Student: The target is a BFN domain-containing protein from a Planctomycetota bacterium, possibly just one domain of it.

Its sequence is: MSRTLAHVTKLVQVDGHSHQLLHISEVDGERTLEVMIERNALIAIRSALVGEKNTRPITSDLCTSIIHGLNGTVHETEIHHFDNGTYFAELRLSDSSGKAISIDCRPSDAIAVCLQVNAPIYISETVWDKV

The starting nanobody is: QVQLVESGGALVQPGGSLRLSCAASGFTFKYYVMRWYRQAPGKEREWVAGMSSFGDFTSYEDSVKGRFTISRDDARNTVYLQMNSLKPEDTAVYYCNVYRGRDYWGQGTQVTVSS

This is the structural model for those sequences.
Amino acid sequence: MSRTLAHVTKLVQVDGHSHQLLHISEVDGERTLEVMIERNALIAIRSALVGEKNTRPITSDLCTSIIHGLNGTVHETEIHHFDNGTYFAELRLSDSSGKAISIDCRPSDAIAVCLQVNAPIYISETVWDKV
Amino acid sequence: QVQLVESGGALVQPGGSLRLSCAASGFTFKYYVMRWYRQAPGKEREWVAGMSSFGDFTSYEDSVKGRFTISRDDARNTVYLQMNSLKPEDTAVYYCNVYRGRDYWGQGTQVTVSS
Repeated sequence: MSRTLAHVTKLVQVDGHSHQLLHISEVDGERTLEVMIERNALIAIRSALVGEKNTRPITSDLCTSIIHGLNGTVHETEIHHFDNGTYFAELRLSDSSGKAISIDCRPSDAIAVCLQVNAPIYISETVWDKV
Repeated sequence: QVQLVESGGALVQPGGSLRLSCAASGFTFKYYVMRWYRQAPGKEREWVAGMSSFGDFTSYEDSVKGRFTISRDDARNTVYLQMNSLKPEDTAVYYCNVYRGRDYWGQGTQVTVSS
């Protein structure tokens, strides 16, 4: 139930490797997660962080467009579980009638979507306790 | 009610410098990505620079890199664009922007670079 507001603080591009590093830190604290993400996810997160538009829509742009096209609203994401090196997130939204919807998501995808719409990112205390 | 008010546009000579300001209200400013755009006569509005919430990341359009600097003062709800080594090609109306369910724009401030 307890969770803290977080933000992306660092992106580490590792040349010659398929996986990159995402640093997510507490807004009002000092704890930080390091999450391994794919290169395409790093690109999506980087452009969303600074509001730069891609020449052509990428997958996260498409996801946001579909949600909005169906009159849905992105509310937040929470990284709520960590098991054996894998982080688990939920993307929380509502449909056109205001009904709450939770979608299982990779943290990198959920973060890219939330950054595009300035929705908050949370990390559960359960996750903090395991890192 | 989201409001964005740009200021600081002026007529300057090539090579000159100018600092634009955008005062923001109606939202919790520090949690939002802030962007600068510009629109020259007869052209589409183009992205110039962006700064992440809390200010950890910046990015710039290629033609302004090294000359323009975006910054923010979260205590004063203000985003800035420091423009150095100005060129005639930088002549445009400059807009600040925030996305909050939709894009919000200021009224713009005119920058003219001319001998």

Where is the site?

Tutor: It spans a target strand from Leu5 to Leu11, helical patches around Leu49 and Val117, and nearby loops. Numbering is sequential along each chain, with no antibody scheme. Every structure and outcome here is a computed prediction, and none is a measurement. Each trial is compared with the best design so far, called the reference.

Student: The first trial makes Y32F and F54L. Binder Tyr32 in CDR1 rests against target Asn118, and Phe54 in CDR2 against target His7 and Val27. What happens?

Tutor: The modelled interface deteriorates sharply, and the nanobody can no longer be placed reliably. Losing either a hydroxyl or an aromatic ring could matter, but this trial cannot separate them.

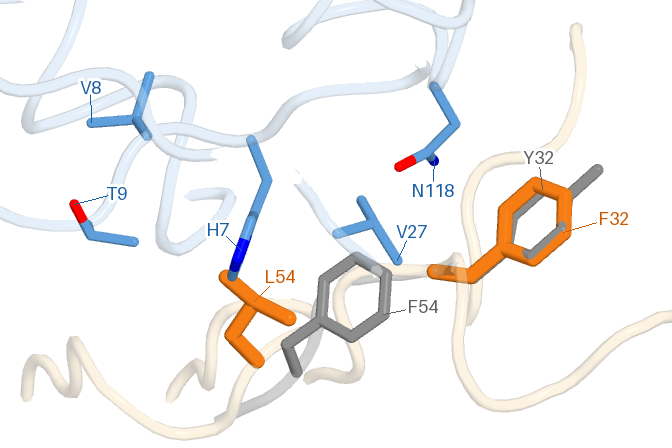
Y32F and F54L laid onto the earlier pose, with old side chains gray, new ones orange, and target His7, Val8, Thr9, Val27 and Asn118 blue. The close-ups each come from a single predicted structure, whose polar contacts are dashed; only those that persist from model to model count as bonds in the text.

Student: What about R35K in CDR1? Binder Arg35 touches target Gly51 and hydrogen-bonds to its backbone.

Tutor: This is computed to be strongly favorable and becomes the reference. Lys35 keeps the contact without the hydrogen bond, while binder Ser52 gains a backbone-to-backbone bond with target Leu49. The smaller charged group may let the surfaces settle together better.

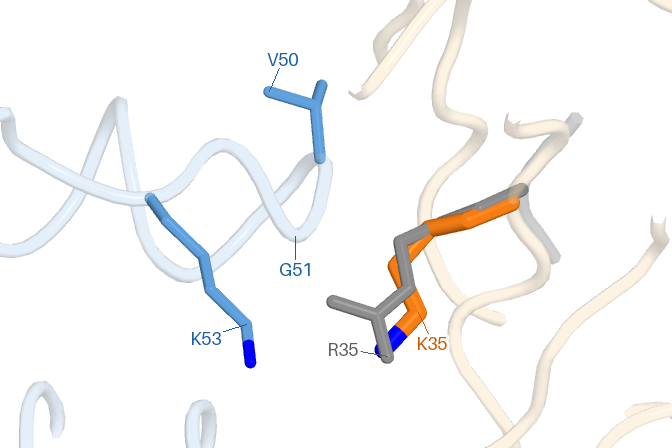
R35K beside target Val50, Gly51 and Lys53.

Student: Next come G50D and Y99R. Binder Gly50 in CDR2 grazes target Val50. Tyr99 in CDR3 lies against target Val117 and makes a backbone hydrogen bond to target Asn118.

Tutor: The pair is computed to be highly unfavorable, leaving no dependable binding arrangement. Placing charges beside nonpolar valines may be costly, though neither substitution can be blamed individually.

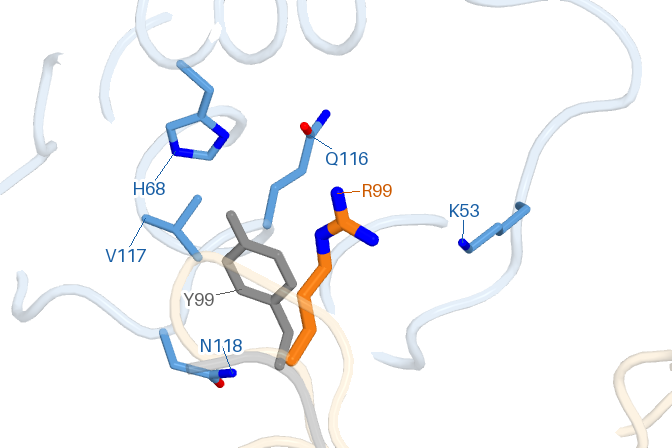
Y99R laid onto the earlier pose, with target Lys53, His68, Gln116, Val117 and Asn118.

Student: And K30R? Binder Lys30 in CDR1 has no consistent target contact.

Tutor: The modelled interface is about as good as before, so the reference stays. Arg30 forms a salt bridge with target Asp28, but competition from water may limit its value.

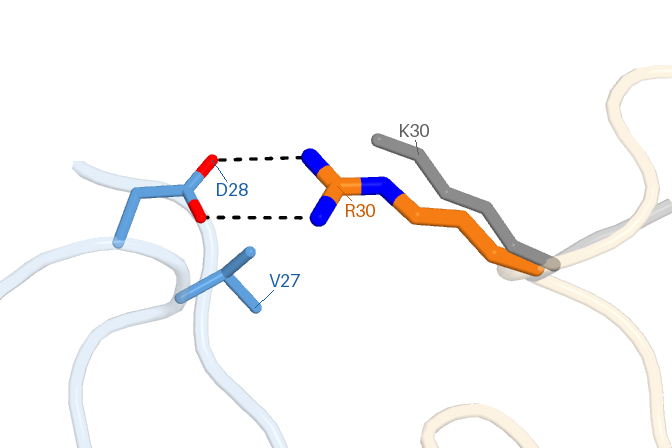
K30R with target Val27 and Asp28.

Student: What does F54L do alone, replacing the ring that meets target His7 and Val27?

Tutor: It makes the modelled interface deteriorate severely, and the nanobody's position becomes uncertain. This substitution is therefore damaging without Y32F. Leucine is hydrophobic too, but probably cannot reproduce the ring's broad, flat contact.

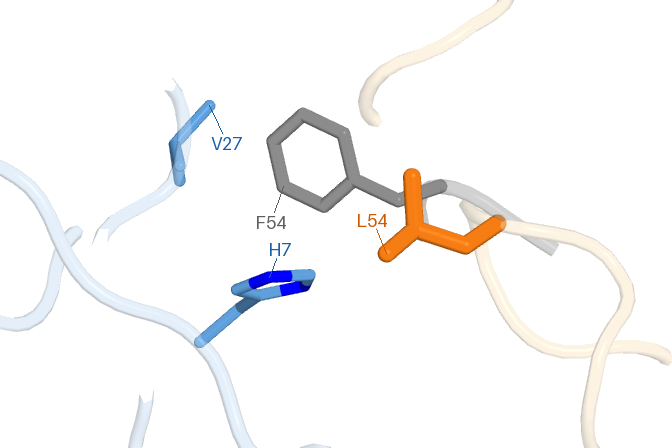
F54L with target His7 and Val27.

Student: Then V33I in CDR1. Binder Val33 sits against target Leu49 and Val50, and its backbone hydrogen-bonds to target Asn118.

Tutor: The modelled interface improves, and Ile33 joins Lys35 in the reference. It keeps those interactions and adds packing against target Asn118, although the backbone bond between binder Ser52 and target Leu49 disappears. The extra carbon plausibly fills spare room.

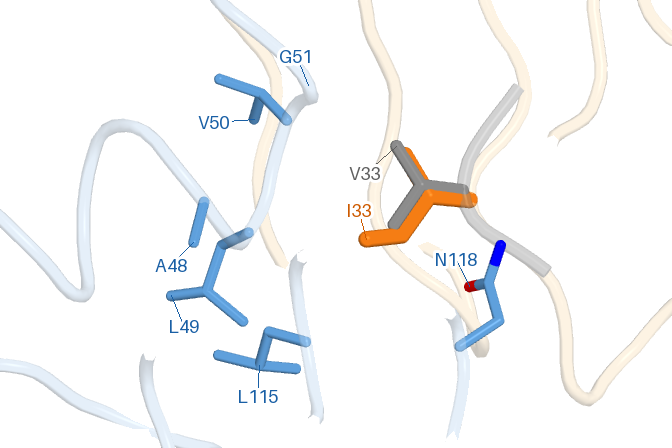
V33I among target Ala48, Leu49, Val50, Gly51, Leu115 and Asn118.

Student: How does S52Q fare? Binder Ser52 in CDR2 still touches target Leu49.

Tutor: It is computed to be strongly unfavorable. Yet Gln52 keeps that contact and hydrogen-bonds to the backbone of target Val8, while binder Phe54 gains a backbone bond to target His7. These contacts do not explain the result; perhaps the longer side chain crowds a tight spot.

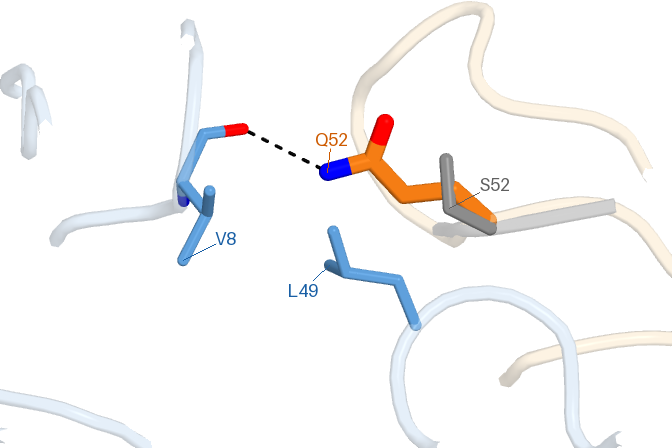
S52Q with target Val8 and Leu49.

Student: F54L comes up again, now with Ile33 present. The binder's ring still meets target His7 and Val27.

Tutor: Again the modelled interface deteriorates greatly, with no trustworthy placement. The added packing at binder position 33 apparently cannot make up for the ring.

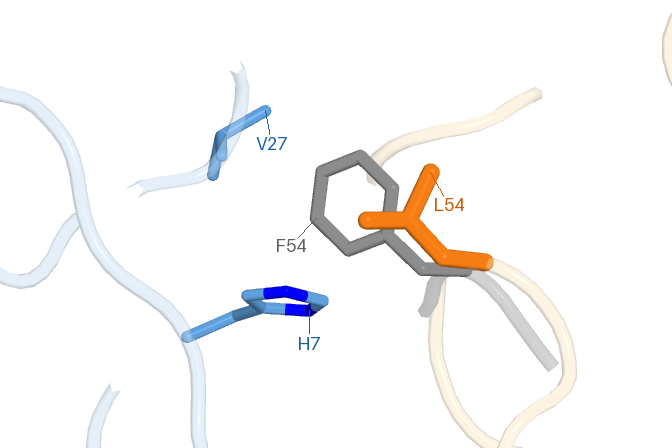
F54L beside target His7 and Val27.

Student: What about M51Q? Binder Met51 in CDR2 only brushes target Leu49 and Val50.

Tutor: That is computed to be roughly neutral and is not kept. Gln51 makes the same marginal contacts, suggesting that this side chain contributes little to the interface.

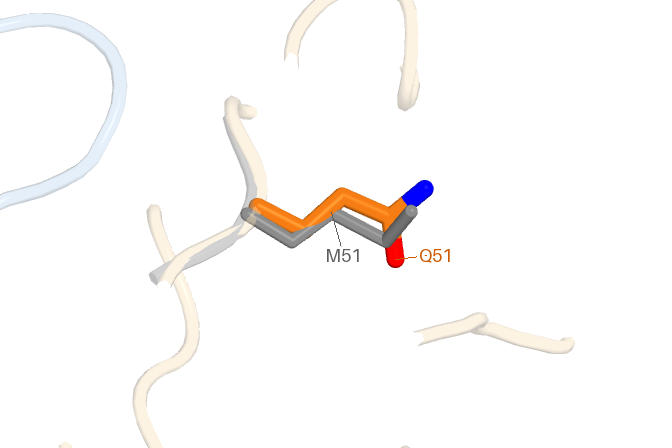
M51Q, with no target residue close enough to be drawn.

Student: And Y99V, where the binder's tyrosine contacts target Val117 and bonds through its backbone to target Asn118?

Tutor: A large deterioration of the modelled interface follows. Val99 retains both interactions, so the contacts alone give no explanation. A small branched side chain may simply cover less of this patch than tyrosine does.

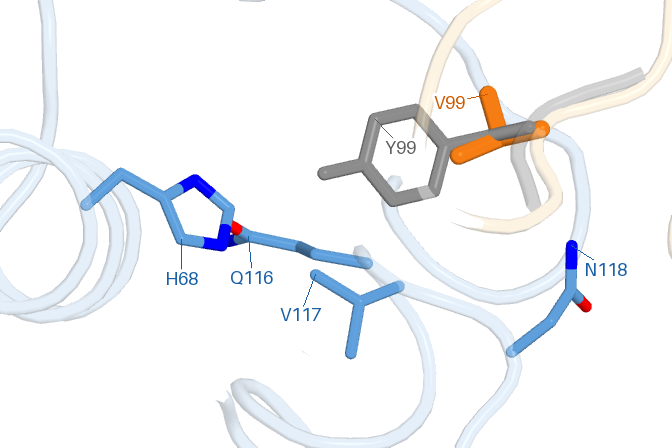
Y99V with target His68, Gln116, Val117 and Asn118.

Student: Next is F57Y in CDR2. Binder Phe57 lies across target Val8, Thr9, Lys10, Leu11 and Leu49.

Tutor: The added hydroxyl is computed to be very unfavorable. Tyr57 hydrogen-bonds to the backbone of target Leu11, and binder Asp56 gains a bond to target His7, but the ring stops packing against target Val8 and Leu11. Accommodating the hydroxyl probably shifts it out of a snug nonpolar seat.

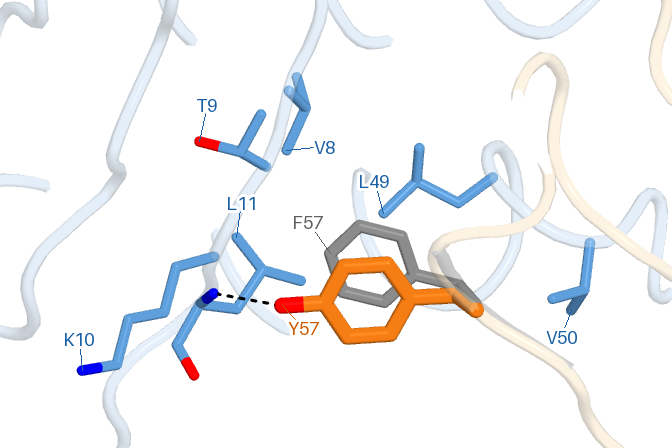
F57Y with target Val8, Thr9, Lys10, Leu11, Leu49 and Val50.

Student: What of F29L with D56H? Binder Phe29 in CDR1 has no lasting target contact, and Asp56 in CDR2 skims target His7, Val8 and Thr9.

Tutor: The modelled interface holds about level, and neither is carried forward. Leu29 makes no regular contact either, while His56 rests on target Thr9. Binder Ile33 reaches target Leu115, and framework Trp47 touches target Val50 and bonds to its backbone, all without a clear net benefit.

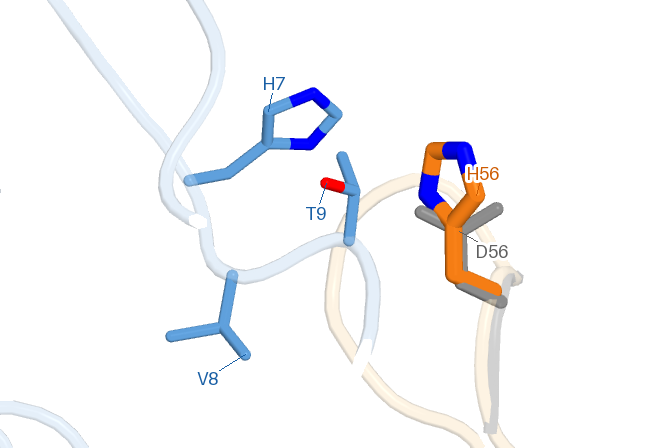
D56H with target His7, Val8 and Thr9.

Student: And Y31L? Binder Tyr31 in CDR1 leans on target Leu5.

Tutor: This is computed to be unfavorable. Leu31 makes only glancing contact with target Leu5 and Asn118, so it likely lacks the ring's reach.

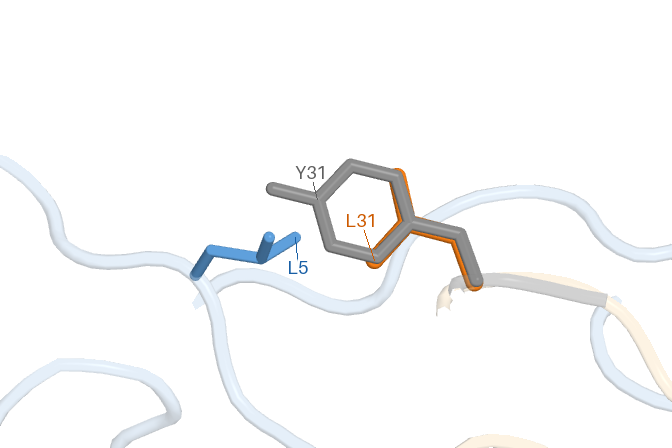
Y31L beside target Leu5.

Student: What happens when F29L and K30R come together? Neither binder Phe29 nor Lys30 holds a consistent target contact.

Tutor: The modelled interface improves, and both enter the reference. Arg30 forms its salt bridge with target Asp28, while Leu29 still lacks a regular partner. Binder Trp47 gains packing against target Val50 and a bond to its backbone, and binder Asp56 hydrogen-bonds to target His7. Each substitution appears earlier in a neutral trial, so they may cooperate through the shape of CDR1, but neither is isolated on this reference.

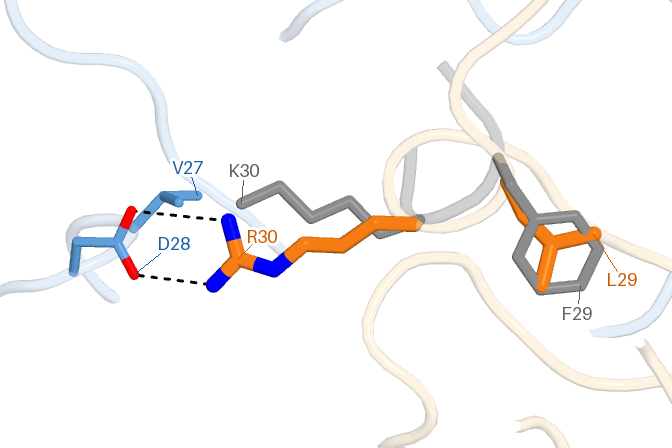
F29L and K30R with target Val27 and Asp28.

Student: How about I33V with G50N? Binder Ile33 now contacts target Leu49, Val50, Leu115 and Asn118, keeping its backbone bond to that asparagine. Binder Gly50 grazes target Val50.

Tutor: Together they are computed to be strongly unfavorable, and the predicted placement becomes unreliable. Earlier designs tolerate Val33, which casts suspicion on a side chain crowding binder position 50, though that substitution is not tested alone.

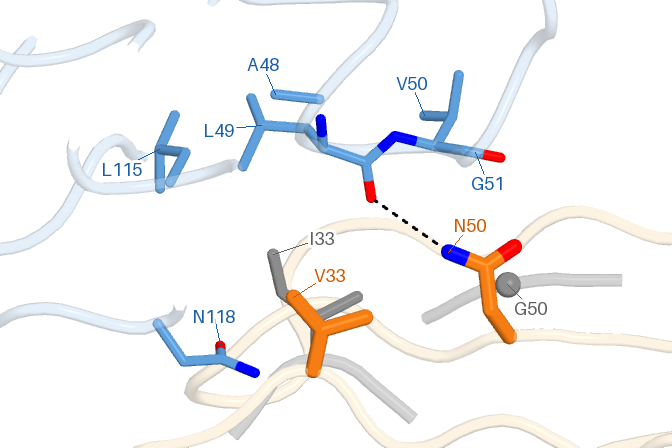
I33V and G50N with target Ala48, Leu49, Val50, Gly51, Leu115 and Asn118.

Student: Which design comes out best?

Tutor: The one carrying F29L, K30R, V33I and R35K. Its modelled interface is greatly improved over the start and is predicted with confidence.

Its sequence is: QVQLVESGGALVQPGGSLRLSCAASGFTLRYYIMKWYRQAPGKEREWVAGMSSFGDFTSYEDSVKGRFTISRDDARNTVYLQMNSLKPEDTAVYYCNVYRGRDYWGQGTQVTVSS

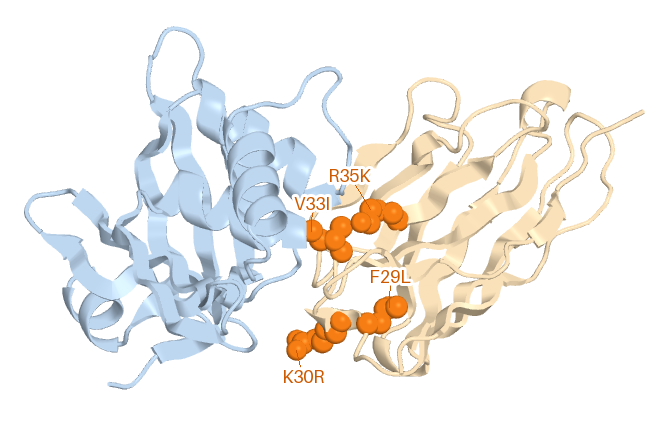
The final complex, with the target pale blue, the binder pale orange and side chains that differ from the start as orange spheres.

Student: So what does this target want from a binder?

Tutor: The predictions favor aromatic rings along the target's strand: binder Tyr31 on target Leu5, Phe54 on target His7 and nearby Val27, and Phe57 between the strand and target Leu49. At the helical patches, they favor binder Ile33 against target Leu49, Val50 and Leu115, and Tyr99 against target Val117, both with backbone bonds to target Asn118.

Around this core, they prefer lysine to arginine at binder position 35, beside target Gly51. They also favor binder Arg30 reaching target Asp28, when binder Leu29 accompanies it.

They disfavor the aliphatic replacements tried at binder positions 31, 54 and 99, a hydroxyl on Phe57, and glutamine in place of the small Ser52. Keeping binder Gly50 looks prudent, though that rests on paired substitutions. Across these predictions, preserving close nonpolar fit appears to count for more than adding hydrogen bonds.